The starting design was a helical minibinder of 69 residues, modelled with its first and third helices lying against a lysozyme from Arcobacter.

Target sequence: MNYEELEKSIKKSENISLKPYLCPKGHITIGWGRNLRLNGISKSEADLMLKNDILNIKLELEDKLPIFKKLDDIRQNVLLEMAFNMGVPKLLGFKNTIAFLKKNDFESASKEMLNSKWHREFIEYDMKDNKRGNSGLLRSEYLSKVMREGKY

Starting binder sequence: SEEDRFHAGWKLVLDSLERIEDAKTPAERRAAVREFRAAAEEFRRRFGGSKGASESLRAYLDTQLKRYE

A model of the two together, with the target as the first chain:
Amino acid sequence: MNYEELEKSIKKSENISLKPYLCPKGHITIGWGRNLRLNGISKSEADLMLKNDILNIKLELEDKLPIFKKLDDIRQNVLLEMAFNMGVPKLLGFKNTIAFLKKNDFESASKEMLNSKWHREFIEYDMKDNKRGNSGLLRSEYLSKVMREGKY
Amino acid sequence: SEEDRFHAGWKLVLDSLERIEDAKTPAERRAAVREFRAAAEEFRRRFGGSKGASESLRAYLDTQLKRYE
């Protein structure tokens, strides 16, 4: 078997798609002709996707949120995780939280994080599924605590 | 059911909070705040001690009532 020649041959016959599409047979397809329903993605592919997603969010926050680079690593991670969950546009809408972060008022910033639709959604999920992390806190409450304290 | 009434009451609280957030004028905001306080106080009175009212829910409700005094 010759990997390089086979790869070339497949790429000639398949059009790359970076978004899901329906192939002529009606299969949800991505990349170089992968049937997503049948094959999904591997763990190593998922890990690479996560690494790339975190890097892209980090770059976007560095560009659009000037205080991000001035925060310690732990509080940067809180904002990155929030952005991963809600998207960067919704995180940028946390005007009061951001204002307190600019003042290094992490007590007030952490409280304002919980004055949000984002936090209400975790409360609602808890009502339905009764899911909590190891600390007995909702994910939003845990991230608020980490923001307040600057430690895990 | 009592469970259905609990969820209906909580939805009323959440919908009223959304109206505060969506208000376009100071008058609309003041009216939405009055509606929120009425819904939140009734919910706390009726369901504040119930099994479904988690510590997270009660803490959130108390914080919002204080915010909109």

Every structure and binding outcome described here was computed, and none was measured in a laboratory.

On the binder's first helix, Phe6 and Trp10 rested against target Met127, Leu14 and Leu17 lay against target Arg120, and Glu21 formed a salt bridge with that arginine. On the third helix, Leu57 covered target Ile123 and Met127, while Tyr60 nestled against target His119, Arg120 and Ile123 and hydrogen-bonded to Arg120. Binder Ser56, Gln64 and Arg67 made polar links to target Glu141, Asn115 and Glu112, respectively. This was the initial working design, to be replaced only by a variant that ranked higher.

Round 1 changed Trp10 to Gln and Glu21 to Pro. The predicted effect on binding, judged against the working design, was a large reduction. The variant could not be placed reliably, so only the old contacts offered clues. Glutamine lacked the broad ring that had met target Met127, while proline removed the charge facing target Arg120 and may have distorted the first helix.

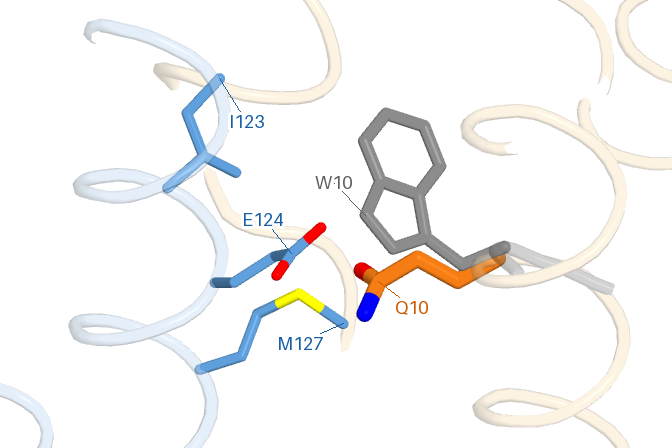
Trp10 to Gln, overlaid on the earlier pose, with the old side chain in gray, the new one in orange and target Ile123, Glu124 and Met127 in blue. Only one of the repeated predictions is pictured each time, with dashes for its possible hydrogen bonds; the description keeps to bonds found in a majority of the models.

Round 2 combined Glu21 to Phe with Tyr60 to Arg. Against the working design, this variant lost heavily on predicted affinity. No dependable binding arrangement emerged. Both original residues had engaged target Arg120, and removing an acid while adding a positive charge plausibly made the binder less welcoming to it.

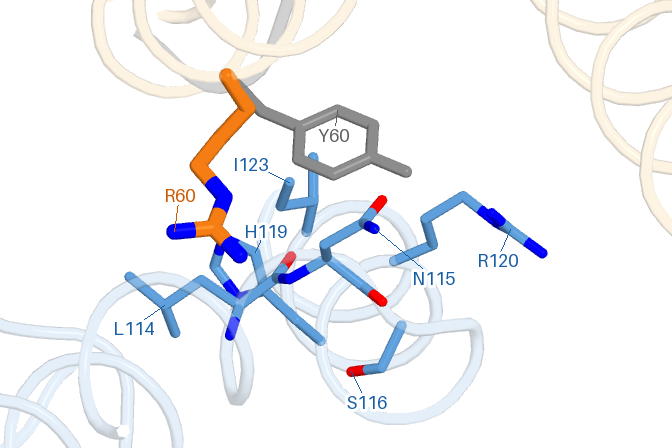
Tyr60 to Arg, overlaid on the earlier pose near target His119, Arg120 and Ile123.

Round 3 changed Ser54 to Asp and Tyr60 to Gln. Due to this pair, the modelled interaction was severely undermined. Ser54, in a binder loop, had only grazed target Asp126 and Arg132, whereas Tyr60 had been central. Loss of the ring was the likelier cause, but the new placement was uncertain and neither substitution was isolated.

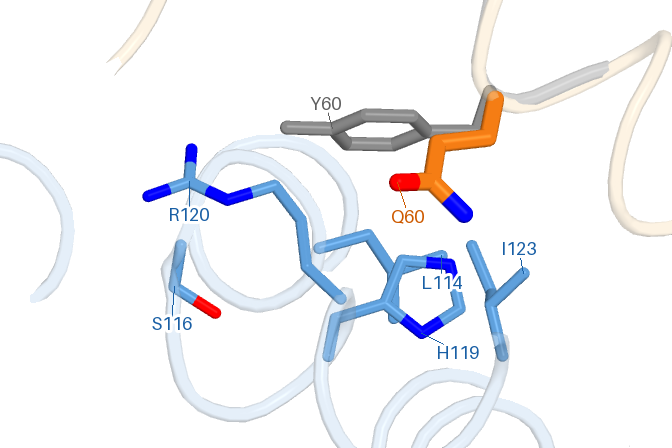
Tyr60 to Gln, superimposed on the earlier pose beside target His119, Arg120 and Ile123.

For round 4, Trp10 to Met with Tyr60 to Glu, the call was that predicted binding was sharply down. Each contacting helix gave up an aromatic ring for a flexible side chain, and no trustworthy complex resulted. Poorer coverage of target Ile123 and Met127 was one possible reason.

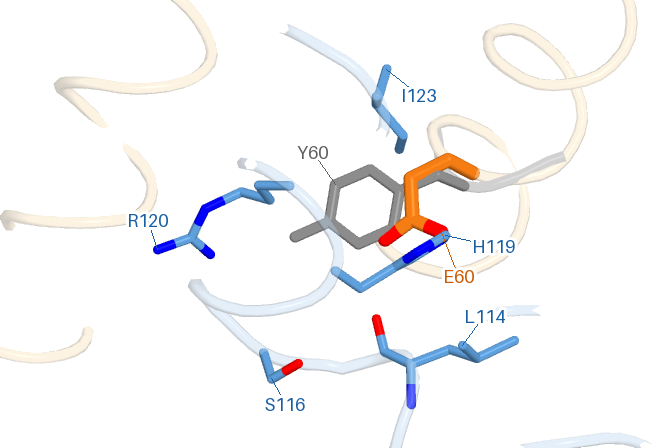
Tyr60 to Glu, laid over the earlier pose with target His119, Arg120 and Ile123.

Round 5 made a single substitution, Leu57 to Pro, and its computed effect was a large reduction in binding. Leucine had supplied a hydrophobic surface for target Ile123 and Met127. Proline, shorter and unable to donate a backbone hydrogen bond, probably spoiled both that packing and the third helix, although the model was too uncertain to show it.

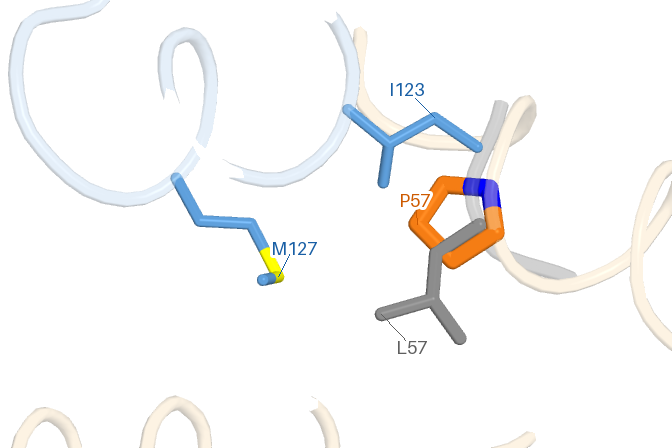
Leu57 to Pro beside target Ile123 and Met127.

Round 6 paired Ser56 to Leu with Leu57 to Met, and the variant lost to the working design on expected affinity by a wide margin. Its position on the target was unresolved. Ser56 had touched target Leu138 and hydrogen-bonded to target Glu141, a bond that a leucine side chain could not make. Methionine kept binder position 57 hydrophobic but changed its shape, so either substitution could have been responsible.

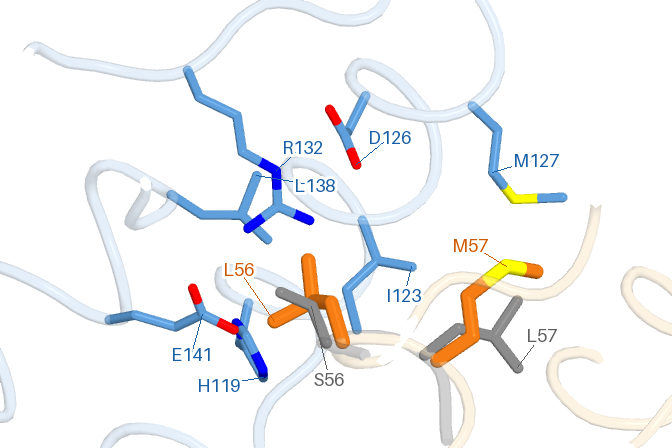
Ser56 to Leu and Leu57 to Met, overlaid on the earlier pose near target Ile123, Met127, Leu138 and Glu141.

Round 7 introduced His7 to Ile and Ser54 to Glu, which together greatly weakened the predicted interaction. His7 had merely brushed target Met127, Ser54 was similarly peripheral, and the variant had no credible placement. The contacts did not explain so large a loss.

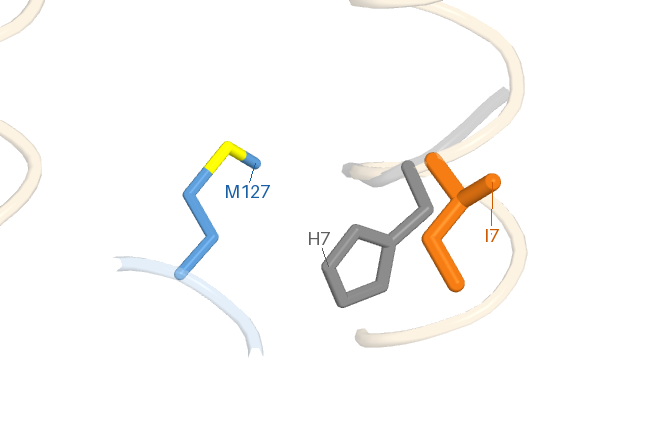
His7 to Ile, superimposed on the earlier pose next to target Met127.

Round 8 changed Glu18 to Tyr and Tyr60 to Gly, and the prediction put binding far down. Glu18 had been only in glancing contact with target Lys117. Glycine removed the entire side chain at binder position 60 and tends to loosen helices, making it the stronger suspect, though there was no reliable complex to inspect.

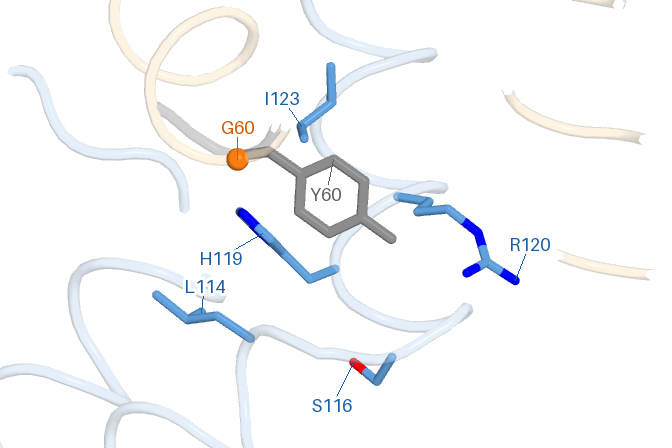
Tyr60 to Gly, laid over the earlier pose near target His119, Arg120 and Ile123.

Round 9 tried His7 to Phe alongside Tyr60 to Gln. Judged against the working design, the effect was a steep reduction in modelled binding. The binding geometry was again doubtful. Glutamine at binder position 60 had now fared badly with different partners, which suggested, without proving, that the missing tyrosine mattered.

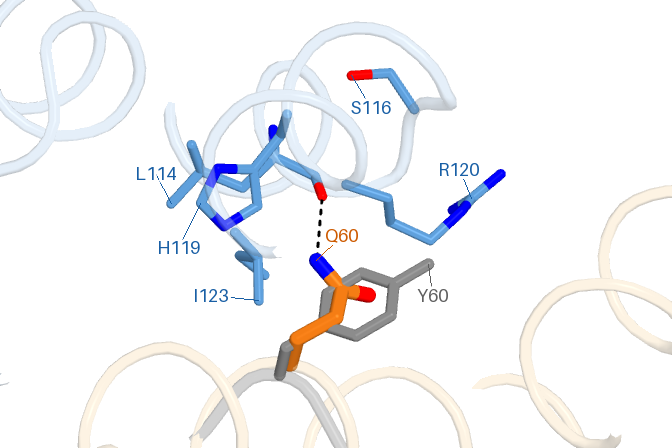
Tyr60 to Gln with target His119, Arg120 and Ile123.

Round 10 combined Tyr60 to Trp with Arg67 to His, and the variant lost badly on computed affinity. It yielded no convincing placement. Tryptophan was aromatic but bulkier than tyrosine, while histidine, short and mostly uncharged, was unlikely to preserve the salt bridge to target Glu112.

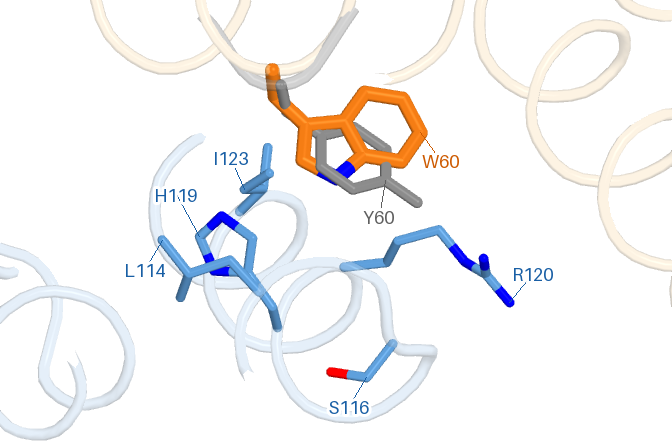
Tyr60 to Trp, overlaid on the earlier pose beside target His119, Arg120 and Ile123.

Round 11 changed Glu18 to Lys and Glu21 to Gln. Due to these substitutions, the predicted interaction was strongly undermined. The new contacts could not be established, but the first helix had lost negative charge and gained a lysine opposite target Lys117 and Arg120. Electrostatic mismatch was a reasonable inference.

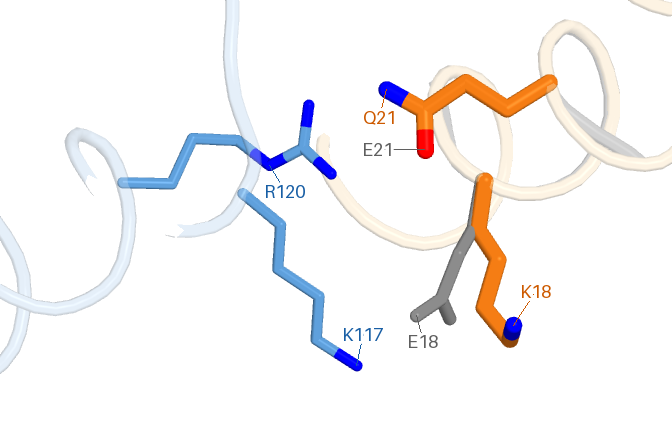
Glu21 to Gln and Glu18 to Lys, laid over the earlier pose with target Lys117 and Arg120.

For round 12, Leu14 to Ser, the call was that predicted binding was up. Leucine had leaned against target Arg120 and Glu124, whereas serine hydrogen-bonded to Arg120 through both its backbone and its side chain. A small polar residue apparently suited these charged neighbours better. The binder also shifted: Phe6 and Trp10 left target Met127, while His7 settled against target Glu124 and Tyr125 and hydrogen-bonded to Glu124. This variant became the working design, carrying Ser14 forward.

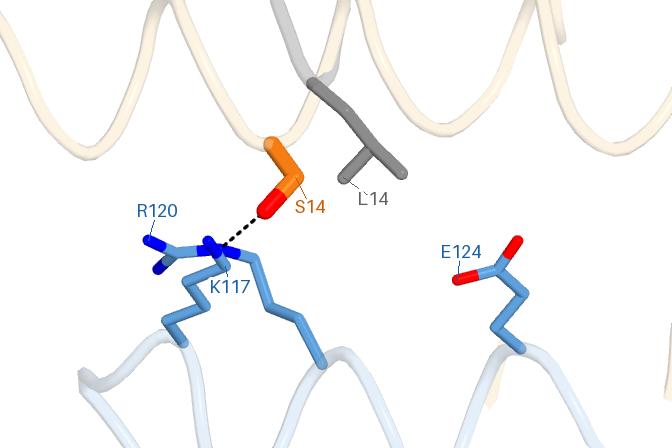
Leu14 to Ser among target Lys117, Arg120 and Glu124.

Round 13 changed Tyr60 to Lys. The expected effect on binding, judged against the new working design, was a large reduction. Although the variant could not be positioned with confidence, the loss belonged to this substitution alone. A flexible, positive side chain was presumably a poor replacement for a ring lying beside target Arg120.

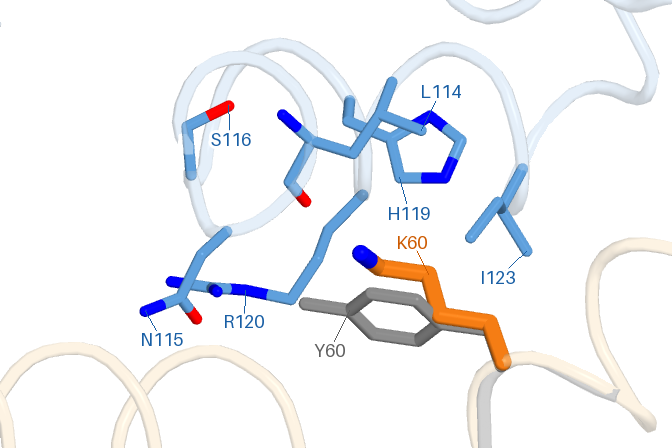
Tyr60 to Lys, superimposed on the earlier pose near target His119, Arg120 and Ile123.

Round 14 tried Tyr60 to Asp, and against the working design the variant lost on predicted affinity. Aspartate still touched target Ile123 but gave up the tyrosine's contacts with target His119 and Arg120. The backbone hydrogen bond from binder Ser14 to Arg120 also disappeared. A complementary charge seemed unable to make up for the ring's reach and surface.

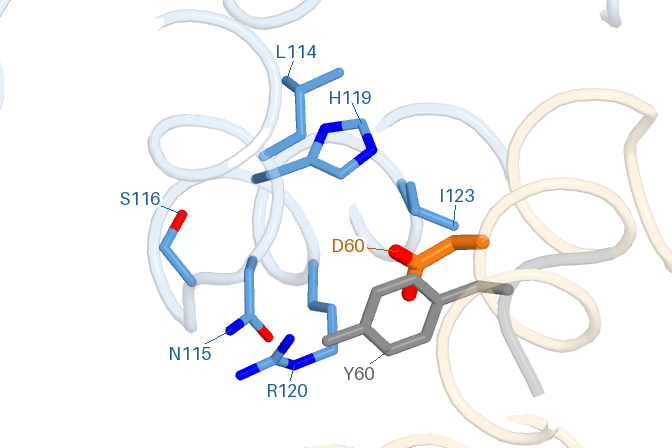
Tyr60 to Asp beside target His119, Arg120 and Ile123.

Round 15 paired Pro26 to Lys with Tyr60 to Leu, and the modelled interaction was badly undermined. Binder position 26, on the second helix, made no lasting target contact before or after. Leucine retained packing against target Arg120 and Ile123 but lost target His119 and the hydrogen bond to Arg120. The binder moved, and its His7 parted from target Glu124 and Tyr125. Hydrophobicity alone appeared insufficient at position 60, though an indirect effect of Lys26 could not be excluded.

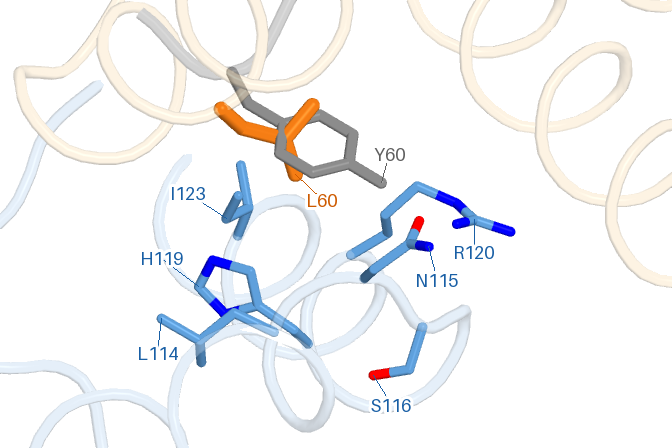
Tyr60 to Leu near target His119, Arg120 and Ile123.

Round 16 tested Tyr60 to Trp by itself, and computed binding was down. Tryptophan kept the packing against target His119, Arg120 and Ile123, but hydrogen-bonded to the backbone of target Leu114 instead of to Arg120. Binder Trp10 also lost a hydrogen bond to the Arg120 backbone, and binder Ser14 lost its own backbone bond to that residue. The larger ring seemed to fit at the expense of the surrounding polar network.

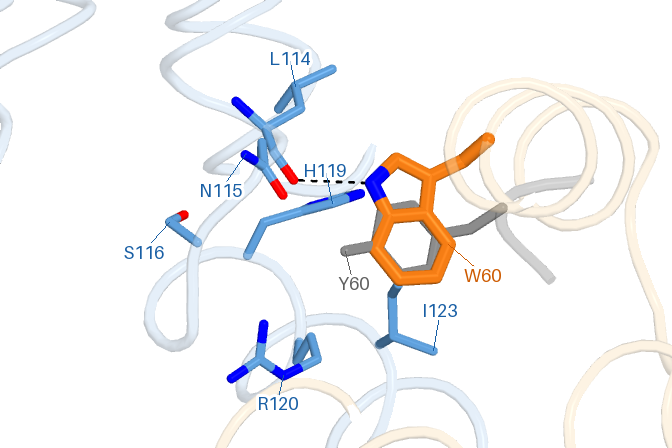
Tyr60 to Trp with target Leu114, His119, Arg120 and Ile123.

Round 17 changed Phe6 to Leu and Glu18 to Asp. The predicted effect on binding, judged against the working design, was an improvement. Phe6 had only skimmed target Glu124, whereas Leu6 sat against target Met127. Asp18 formed salt bridges with target Lys117 and Arg120, which the longer glutamate had scarcely engaged. As the binder shifted, its His7 left target Glu124 and Tyr125 for Met127, and its Trp10 regained Met127 and hydrogen-bonded to Glu124. Hydrophobic packing and charge pairing may both have helped, but their shares could not be separated. Both substitutions were kept.

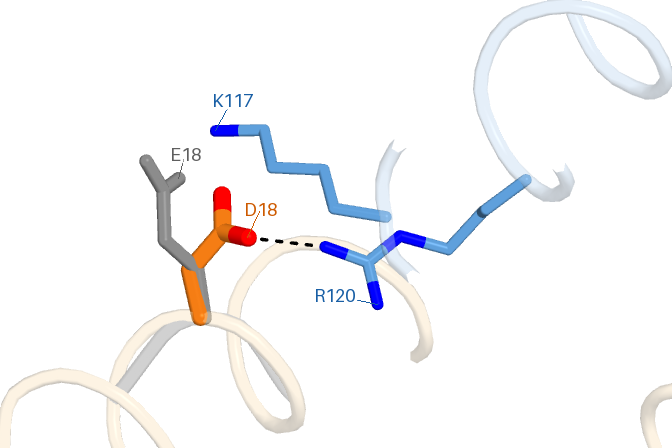
Glu18 to Asp beside target Lys117 and Arg120, with the old binder laid onto the new pose.

The best design overall therefore carried Phe6 to Leu, Leu14 to Ser and Glu18 to Asp. It ranked far above the start in predicted binding, and its interface was modelled with confidence.

Final binder sequence: SEEDRLHAGWKLVSDSLDRIEDAKTPAERRAAVREFRAAAEEFRRRFGGSKGASESLRAYLDTQLKRYE

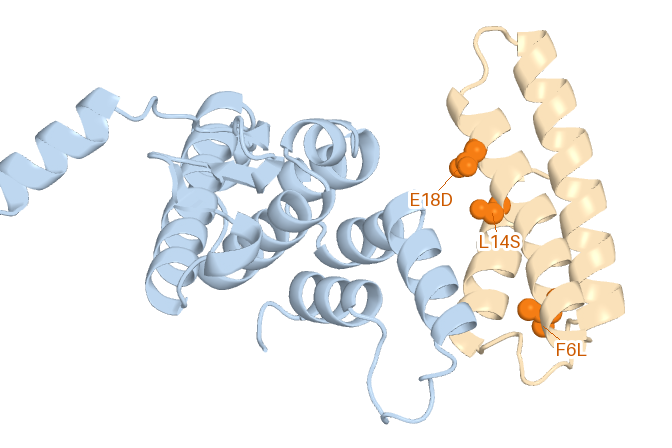
The final complex, with the target in pale blue, the binder in pale orange and the side chains that differ from the start as orange spheres.

Taken together, the predictions favored a binder that surrounded target Arg120 while covering the hydrophobic surface of target Ile123 and Met127. On the binder's third helix, that meant tyrosine at position 60, combining aromatic packing with a hydrogen bond to Arg120, and leucine at 57 against Ile123. Polar Ser56 bonded to target Glu141, and Gln64 and Arg67 to target Asn115, although their individual contributions were untested.

On the binder's first helix, the predictions favored Leu6, His7 and Trp10 around target Met127, a small hydrogen-bonding residue at 14, leucine at 17 against target Arg120, and a short acid at 18 facing target Lys117 and Arg120. They disfavored every replacement tried for Tyr60, proline within the contacting helices, and trading away the acids opposite the target's basic patch for neutral or positive side chains.